# Recognizing a helix and its neighbouring loops on RecX

A glycine sits in the first helix of the regulatory protein RecX from Chlorobium phaeobacteroides, between a leucine and a glutamate. With no side chain, it leaves its backbone unusually open in a stretch of bulky and charged residues. RecX is the target here, and the binder is a helical miniprotein of 70 residues.

Target sequence: MADTDDKKAFDLAIRLLGEREHSRKEIITKLERRKFSEAAIDKTLERLDQLGLIDDRSFAEHFVGSRSRKKPSGKYKLRYELFQKGISETIIDEILSDYDSSAHCLDAAMKKFPFLKGDDHYKRKKLYAFLANRGFDSHSIRETLDQIFRS

Starting binder: MDERVERQFRVLVVRIERRGNKLALRKIDEFYEAFVRYIFDPDADIDKMARDFGLDEEDVSYLENFKRNR

A model of the two together, with the target as the first chain:
Amino acid sequence: MADTDDKKAFDLAIRLLGEREHSRKEIITKLERRKFSEAAIDKTLERLDQLGLIDDRSFAEHFVGSRSRKKPSGKYKLRYELFQKGISETIIDEILSDYDSSAHCLDAAMKKFPFLKGDDHYKRKKLYAFLANRGFDSHSIRETLDQIFRS
Amino acid sequence: MDERVERQFRVLVVRIERRGNKLALRKIDEFYEAFVRYIFDPDADIDKMARDFGLDEEDVSYLENFKRNR
């Protein structure tokens, strides 16, 4: 009976990992939603670790890389999202230490700018709000806007 | 070697092992070589790989998603 629950929990974890890479917390949360016991979840995580099938650093590196290509975001937003995924502060700090906020801020702005309407004053205000919502710091935003709206 | 690629191969092997697919497991080195070729060659044929190693529809979907999002 307990062995059957252990097998089902592990089978689900393998299915989830076959769909995409997961953080440790994501696996725990999804197994909890299926009402697996703490013991079955703990055994599953131990087996995943022994087999080398989860790695929160690898997950976080891929998350940041993928986000940068699809929806460039600032450090504030990336840190929040990685923290919600259960990534440790140590890993988050290490990954974001080399993150080029200015370059990604400009990239996000250049993708948004063609769709803005109005005069330059209005466009600048809209773009600032957009970049702030993406989690960029005020220095990166001002530097980017000064580049875009130079005369 | 990209650790993320090797980890995803291990996930695939565990899936195949639990399904009882002996063909891929008997030729694990050839299977690994085919996997790497598929991931990195834009012209690689997933259908041939699936036939050669007995991959099911879920395995093919997994490989296509991984290659696209790599």
């Amino acid at each position: 009976m307990a062995d059957t629950d252990d097998k089902k929990a592990f089978d689900l974890a393998i299915r989830l990992l076959g769909e995409r890479e997961h953080s440790r917390k994501e696996i725990i949360t999804k197994l909890e939603r299926r009402k697996f016991s703490e013991a079955a979840i703990d055994k599953t995580l131990e087996r995943l670790d022994q087999l080398g099938l989860i790695d929160d650093r690898s997950f976080a590196e891929h998350f940041v890389g993928s986000r940068s290509r699809k929806k460039p975001s600032g450090k504030y937003k990336l840190r929040y999202e990685l923290f919600q995924k259960g990534i440790s502060e140590t890993i988050i700090d290490e990954i974001l230490s080399d993150y080029d906020s200015s370059a990604h801020c400009l990239d996000a702005a250049m993708k948004k700018f063609p769709f803005l309407k109005g005069d330059d004053h209005y466009k600048r205000k809209k773009l600032y709000a957009f970049l702030a919502n993406r989690g960029f710091d005020s220095h990166s935003i001002r530097e980017t806007l000064d580049q875009i709206f130079r005369s | 070697m990209d650790e993320r690629v090797e980890r995803q191969f291990r996930v695939l092997v565990v899936r195949i092992e639990r399904r009882g697919n002996k063909l891929a497991l008997r030729k694990i080195d050839e299977f690994y070589e085919a996997f790497v070729r598929y991931i990195f060659d834009p012209d690689a044929d997933i259908d041939k790989m699936a036939r050669d190693f007995g991959l099911d529809e879920e395995d093919v979907s997994y490989l296509e998603n991984f290659k696209r999002n790599r």

Every structure and every judgement about binding here comes from computation, not from experiment. Edits always refer to the binder, and each variant is made from the best design so far and compared with it.

## The binder's first helix

The first variant is V11→A + Y62→M, in the binder's first and fifth helices. The starting design has no reliable placement on RecX, so neither original residue has a known partner. The variant ranks lower and is set aside. Its placement is also uncertain, and no contact explains the decline.

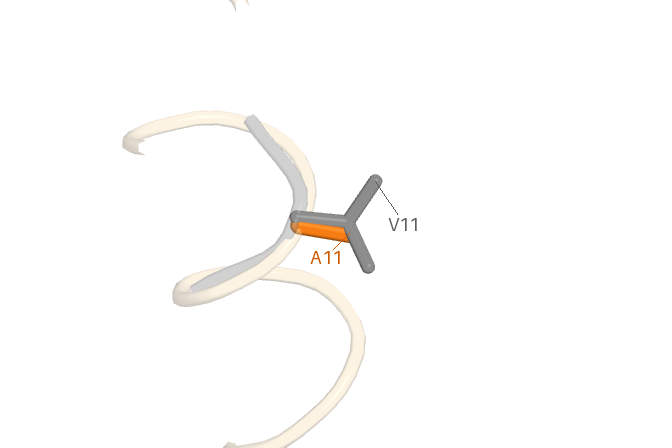
The binder's V11→A edit, with the old side chain gray and the new one orange; target residues, blue in the close-ups, are here too distant to be drawn. Dashes in these pictures mark polar contacts in a single prediction; the discussion ignores those that don't recur across predictions.

R10→F + R18→E replaces two first-helix arginines, neither with assignable contacts, by an aromatic residue and an acid. Predicted affinity is lower. The helix loses considerable positive charge, but without a settled pose there is no telling whether that is the cause.

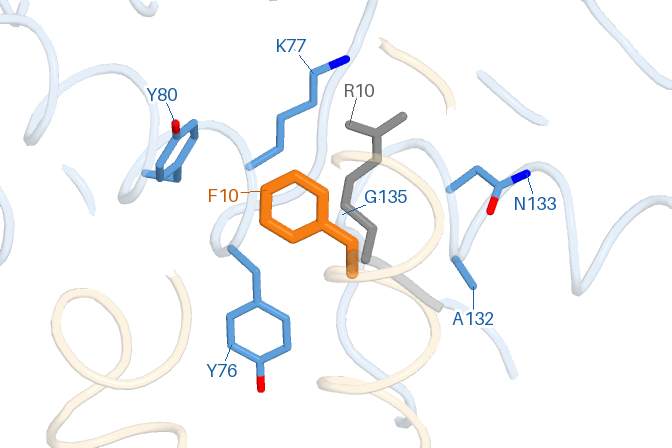
The binder's R10→F edit, with the old binder laid onto the new pose, near target Y76, K77, Y80 and N133.

V11→P + R18→Q returns to two of these positions, whose partners remain unknown. This variant is expected to be a weaker binder, and it too finds no dependable placement. Proline lacks the amide hydrogen that helical hydrogen bonding needs and may distort the helix, though its effect cannot be separated from the glutamine's.

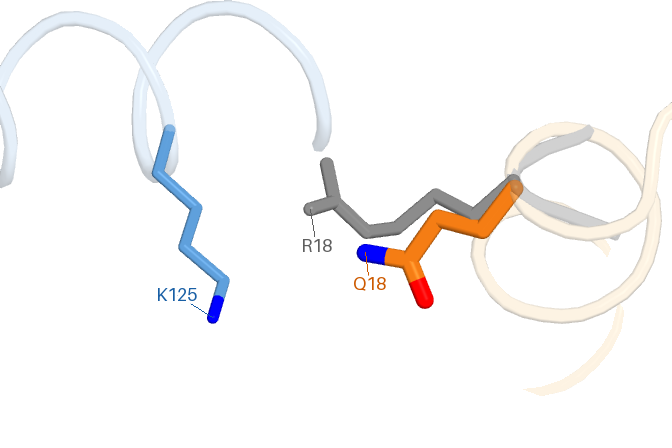
The binder's R18→Q edit, with the old binder laid onto the new pose, beside target K125.

R15→L changes a single first-helix arginine, again one without defined contacts. The variant ranks slightly higher and becomes the best design so far. The new leucine rests against target I14. Exchanging a long, charged side chain for a nonpolar one that favors helices probably offers that isoleucine a more suitable partner.

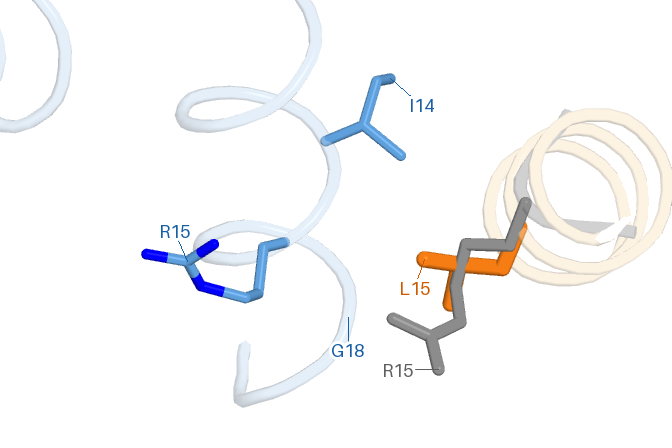
The binder's R15→L edit among target I14, R15 and G18.

## The fifth helix and the surrounding scaffold

In E3→K + N69→D, the original glutamate lies near the like charge of target D55, and the asparagine has a backbone hydrogen bond with target H62. Predicted affinity is essentially unchanged, and the edits are not kept. Binder K3 finds no lasting partner, while D69 preserves the backbone bond. Target R15 gains a salt bridge with binder E58 but also comes near binder R19, so attraction and repulsion may cancel.

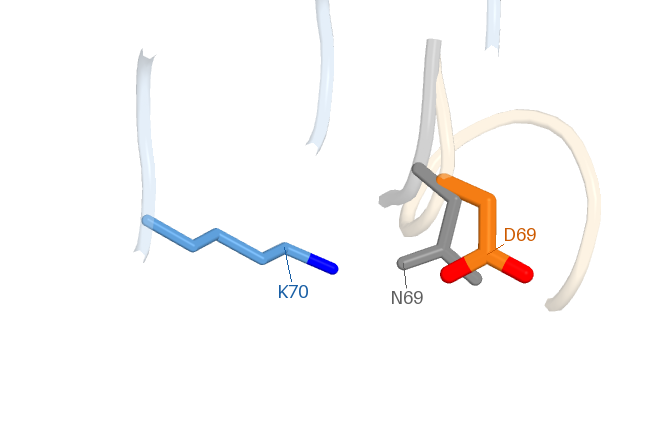
The binder's N69→D edit beside target K70.

K48→E + Y62→M alters a fourth-helix lysine with no regular target contact and a tyrosine that lies against the helical glycine, target G18. The variant is expected to be a far stronger binder, and both edits are carried forward. Binder E48 stays clear of the target, while M62 takes over the contact with G18. A flexible side chain without a polar hydroxyl may suit this exposed backbone, although the charge reversal could also contribute.

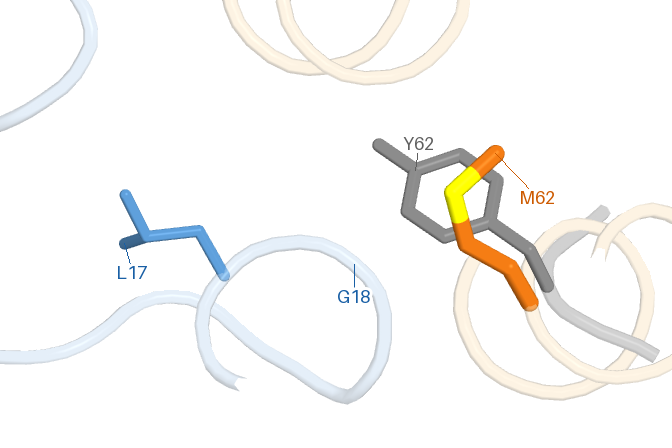
The binder's Y62→M edit with target L17 and G18.

A34→S adds a hydroxyl to a third-helix residue that does not engage RecX. The ranking hardly moves, so alanine stays. The serine has no target partner either. Elsewhere, binder R7 and N69 gain hydrogen bonds to the backbone of target G52 and E19, respectively, while binder R4 loses its salt bridge with target E21, perhaps an even trade.

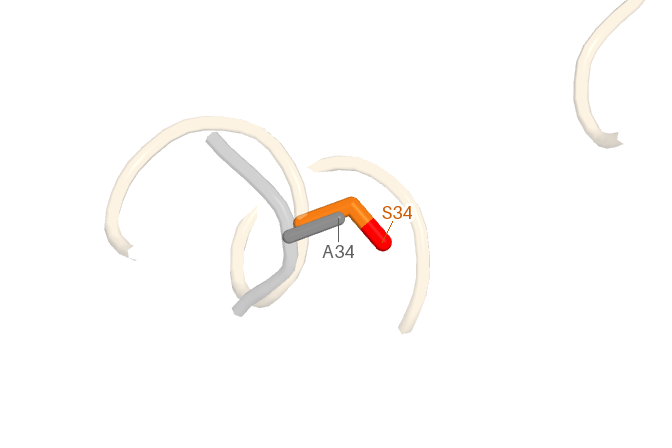
The binder's A34→S edit, with no target residue near enough to draw.

K27→R + F35→Y makes conservative changes in a loop and the third helix, at residues with no persistent hold on the target. Predicted affinity is higher, and the pair is retained. Neither new side chain engages RecX, but binder Q8 gains a hydrogen bond to the backbone of target G18, while binder R7 loses some packing against target D55. Any benefit is presumably indirect, perhaps through the way the scaffold presents the first helix.

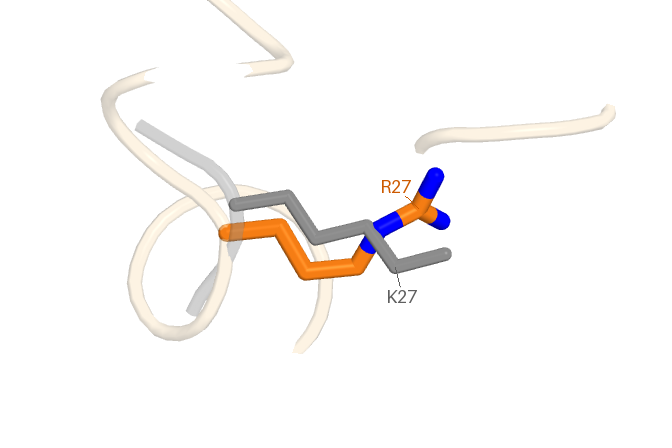
The binder's K27→R edit, with no target residue within drawing distance.

## Arginines along the first helix

R7→S + M62→Q replaces an arginine that forms salt bridges with target E21 and D55, lies along L53 and hydrogen-bonds to S58, together with the methionine over target G18. The variant ranks far lower and can no longer be placed reliably. Serine has neither the reach nor the charge to link two acidic loops, which is a plausible cause, though the polar glutamine may share the blame.

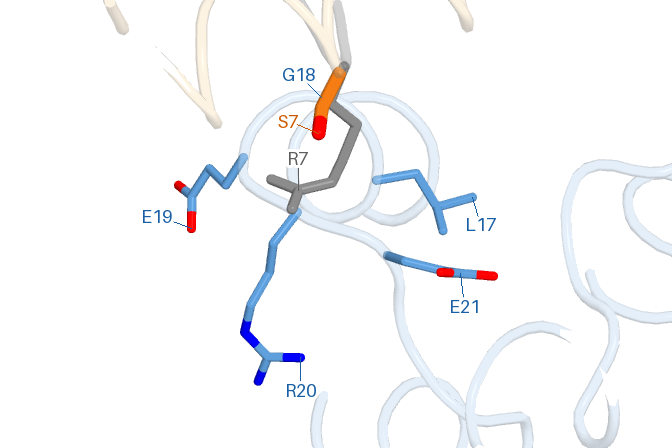
The binder's R7→S edit, with the old binder laid onto the new pose, near target L17 through E21.

Before the edits R10→Y + N69→E, binder R10 hydrogen-bonds to the backbone of target L51 and G52, and binder N69 has its backbone bond with target H62. Predicted affinity is far lower with the pair, and a well-defined pose is lost. Arginine can donate hydrogen bonds to several carbonyls at once, which tyrosine's single hydroxyl is unlikely to reproduce. The added acid's part is unresolved.

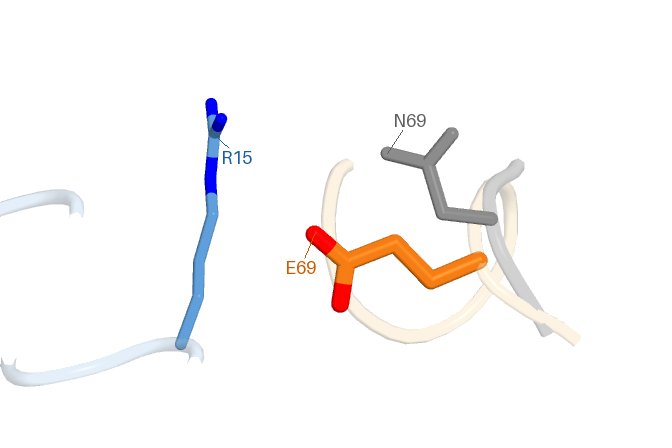
The binder's N69→E edit, with the old binder laid onto the new pose, beside target R15.

R18→L + D59→I changes an arginine in mixed surroundings: it touches target F10 and pairs with D11, but also sits near the positive target residues K7 and R47. Binder D59 has no regular partner. This variant ranks higher and becomes the best design so far. Binder L18 meets target I14, I59 remains off the interface, and M62 gains contact with target R15. Nonpolar packing and relief from repulsion probably outweigh the lost salt bridge, although neither edit is tested alone.

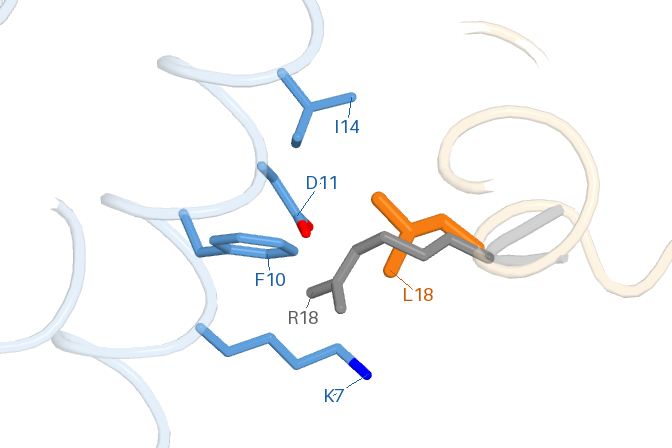
The binder's R18→L edit among target K7, F10, D11 and I14.

## The acidic loops and the leucines beside them

R4→H + V11→I involves two kinds of contact. Binder R4 forms a salt bridge with target E21 and both hydrogen-bonds to and leans on target H62, while V11 nestles against target L17 and L53. The result is expected to be a far weaker binder. The new histidine only grazes H62, and although the isoleucine still meets both leucines, binder R7 loses its bonds to target E21, D55 and S58. Either edit might be unsettling this polar network.

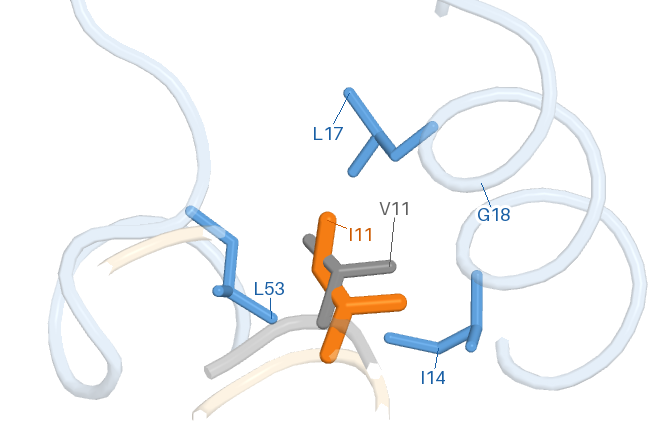
The binder's V11→I edit with target I14, L17, G18 and L53.

R4→D + N69→T reverses the charge facing target E21 and H62, and replaces an asparagine that now only brushes H62. It ranks far lower. Neither new residue holds on to the target, and binder R7 gives up both salt bridges and its contact with target L53, turning toward L17 and R20. A short acid is probably a poor match for this already acidic region.

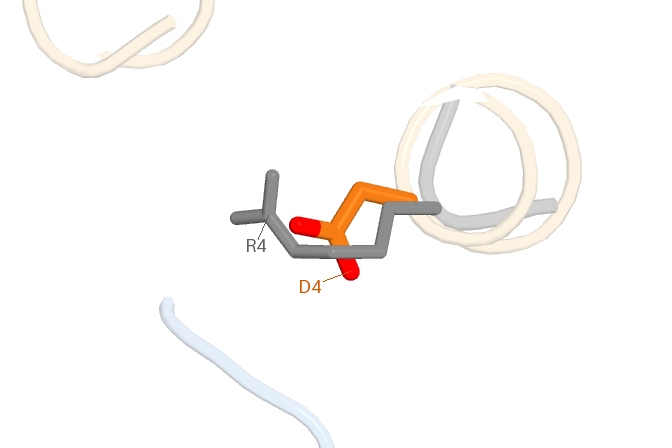
The binder's R4→D edit, with the old binder laid onto the new pose and no target residue close enough to draw.

With R4→L + M62→Q, the partner of target E21 and H62 becomes nonpolar, and the methionine covering target R15 and G18 becomes polar. Predicted affinity is lower. Leucine still touches E21 and H62 but cannot form the arginine's polar bonds. Glutamine lies over target G18 and hydrogen-bonds to E19 and the R15 backbone, while binder E58 approaches the like charge of E19. The new bonds apparently fail to repay what is lost.

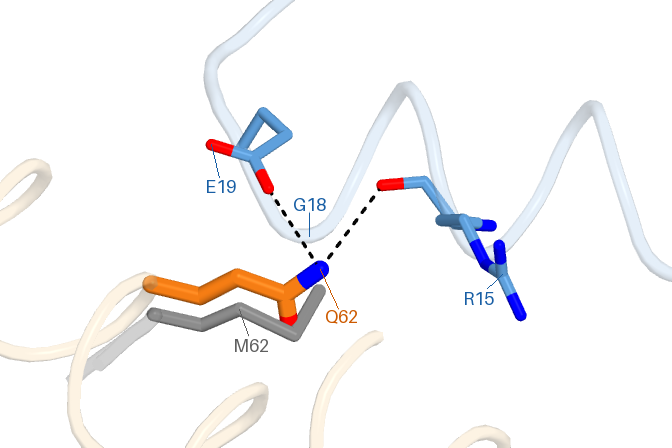
The binder's M62→Q edit with target R15, G18 and E19.

R4→H + R70→Q changes the same partner of target E21 and H62, along with the terminal arginine, which skims target H62 and R69. The variant ranks lower. Binder H4 hydrogen-bonds to both E21 and H62, and Q70 makes a backbone hydrogen bond with target R69, while M62 slips off target R15. A mostly neutral histidine seems unable to stand in for a salt bridge, though the terminal edit may matter too.

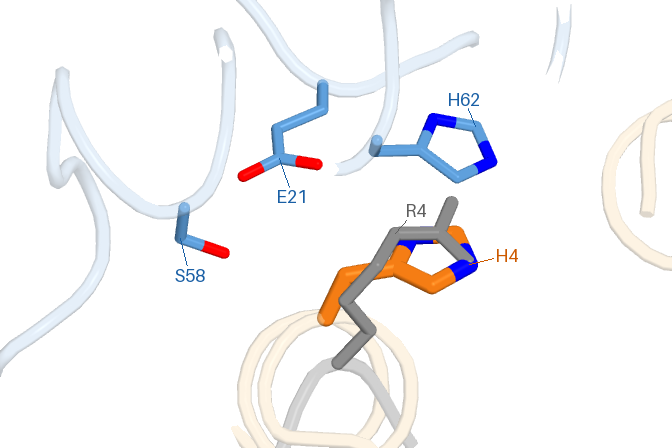
The binder's R4→H edit with target E21, S58 and H62.

V11→I, on its own, adds one methylene group to the valine seated against target L17 and L53. Predicted affinity is far lower. Isoleucine keeps both partners and reaches target G18, as do binder N65 and F66. However, binder Q8 loses its bond to the G18 backbone, and R4 loses its bonds to target E21 and H62. The extra bulk probably shifts the helix out of position, and could explain much of the earlier result with R4→H + V11→I.

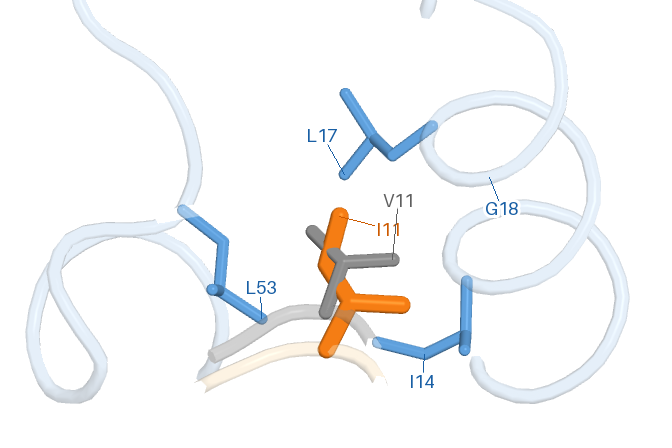
The binder's single V11→I edit among target I14, L17, G18 and L53.

## The face of the target's first helix

D47→E + M62→F lengthens a fourth-helix acid that has no target partner and puts a ring in place of the methionine on target R15 and G18. The variant ranks about the same and is not adopted. Binder E47 stays unengaged, phenylalanine covers target R15, G18 and E19, and binder R4 loses its hydrogen bond to target H62. A ring thus appears acceptable here, so any drawback of the original tyrosine may lie in its hydroxyl rather than its size.

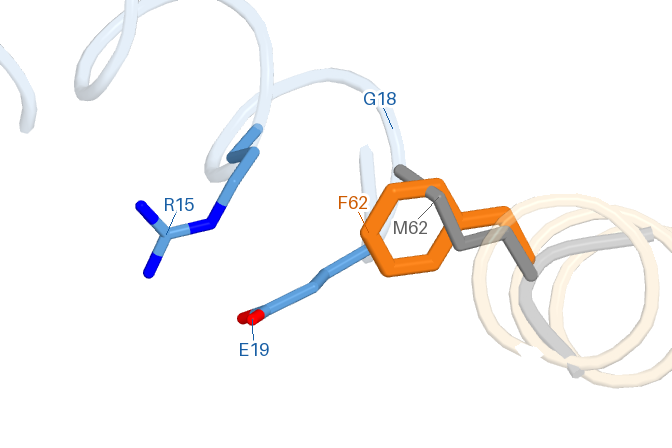
The binder's M62→F edit with target R15, G18 and E19.

V14→I + L15→Q edits a valine that touches target F10 and I14 and a leucine that shares the contact with I14. This variant is expected to be a weaker binder. Both new residues keep the same partners, so the contacts alone do not explain the decline. Placing an amide against a nonpolar surface may be costly, or the larger isoleucine may crowd it.

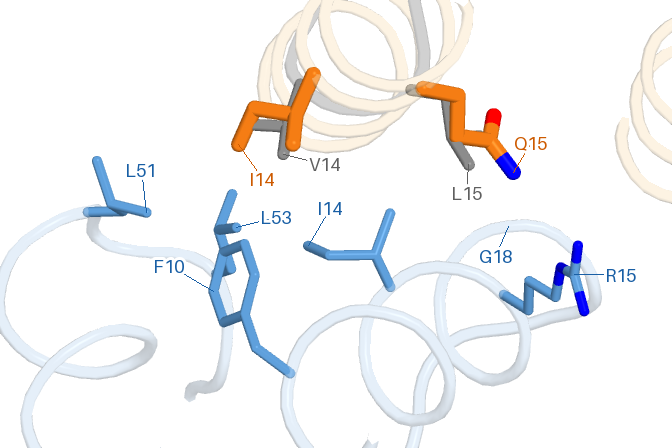
The binder's V14→I + L15→Q edits with target F10, I14, R15, G18, L51 and L53.

## The interface as a whole

The best design overall carries R15→L + R18→L + K27→R + F35→Y + K48→E + D59→I + Y62→M. It ranks far higher than the start, and its interface is predicted with confidence.

Final binder: MDERVERQFRVLVVLIELRGNKLALRRIDEFYEAYVRYIFDPDADIDEMARDFGLDEEIVSMLENFKRNR

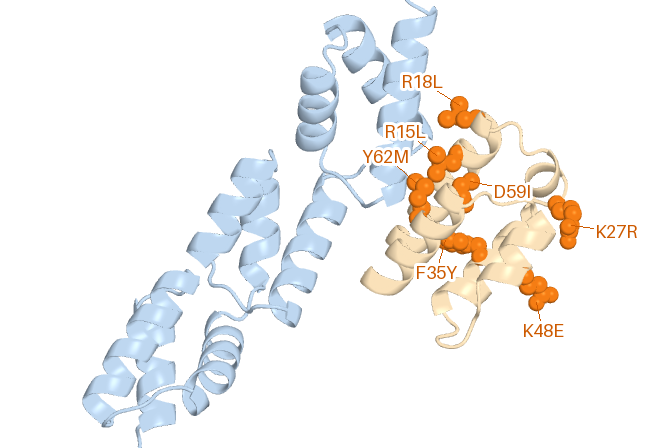
The final complex, with the target pale blue, the binder pale orange and the side chains that differ from the start shown as orange spheres.

The predictions favor a binder whose first helix is positive toward its beginning and nonpolar farther along. Binder R4 engages target E21 and H62, R7 joins target E21, D55 and S58, and R10 holds the backbone of target L51 and G52. Every variant that replaces one of these arginines ranks lower, although each also carries a second edit.

Farther along, the predictions favor nonpolar side chains at binder positions 14, 15 and 18, where a valine and two leucines gather around target I14 and the valine also meets F10. At the target's glycine, binder Q8 supplies a hydrogen bond to the backbone, and position 62 does best with a nonpolar cover, either methionine or phenylalanine. The retained edits at binder positions 27, 35, 48 and 59 make no lasting target contact, and their individual worth is unknown.

The clearest warning concerns binder position 11, where valine fits against target L17 and L53 and even isoleucine sharply lowers predicted affinity. The paired edits also argue, less directly, against alanine or proline there, an acid at position 4, and glutamine at positions 15 or 62. On this surface, the predictions favor preserving the arginine network and the close fit of the valine over adding contacts around the edge.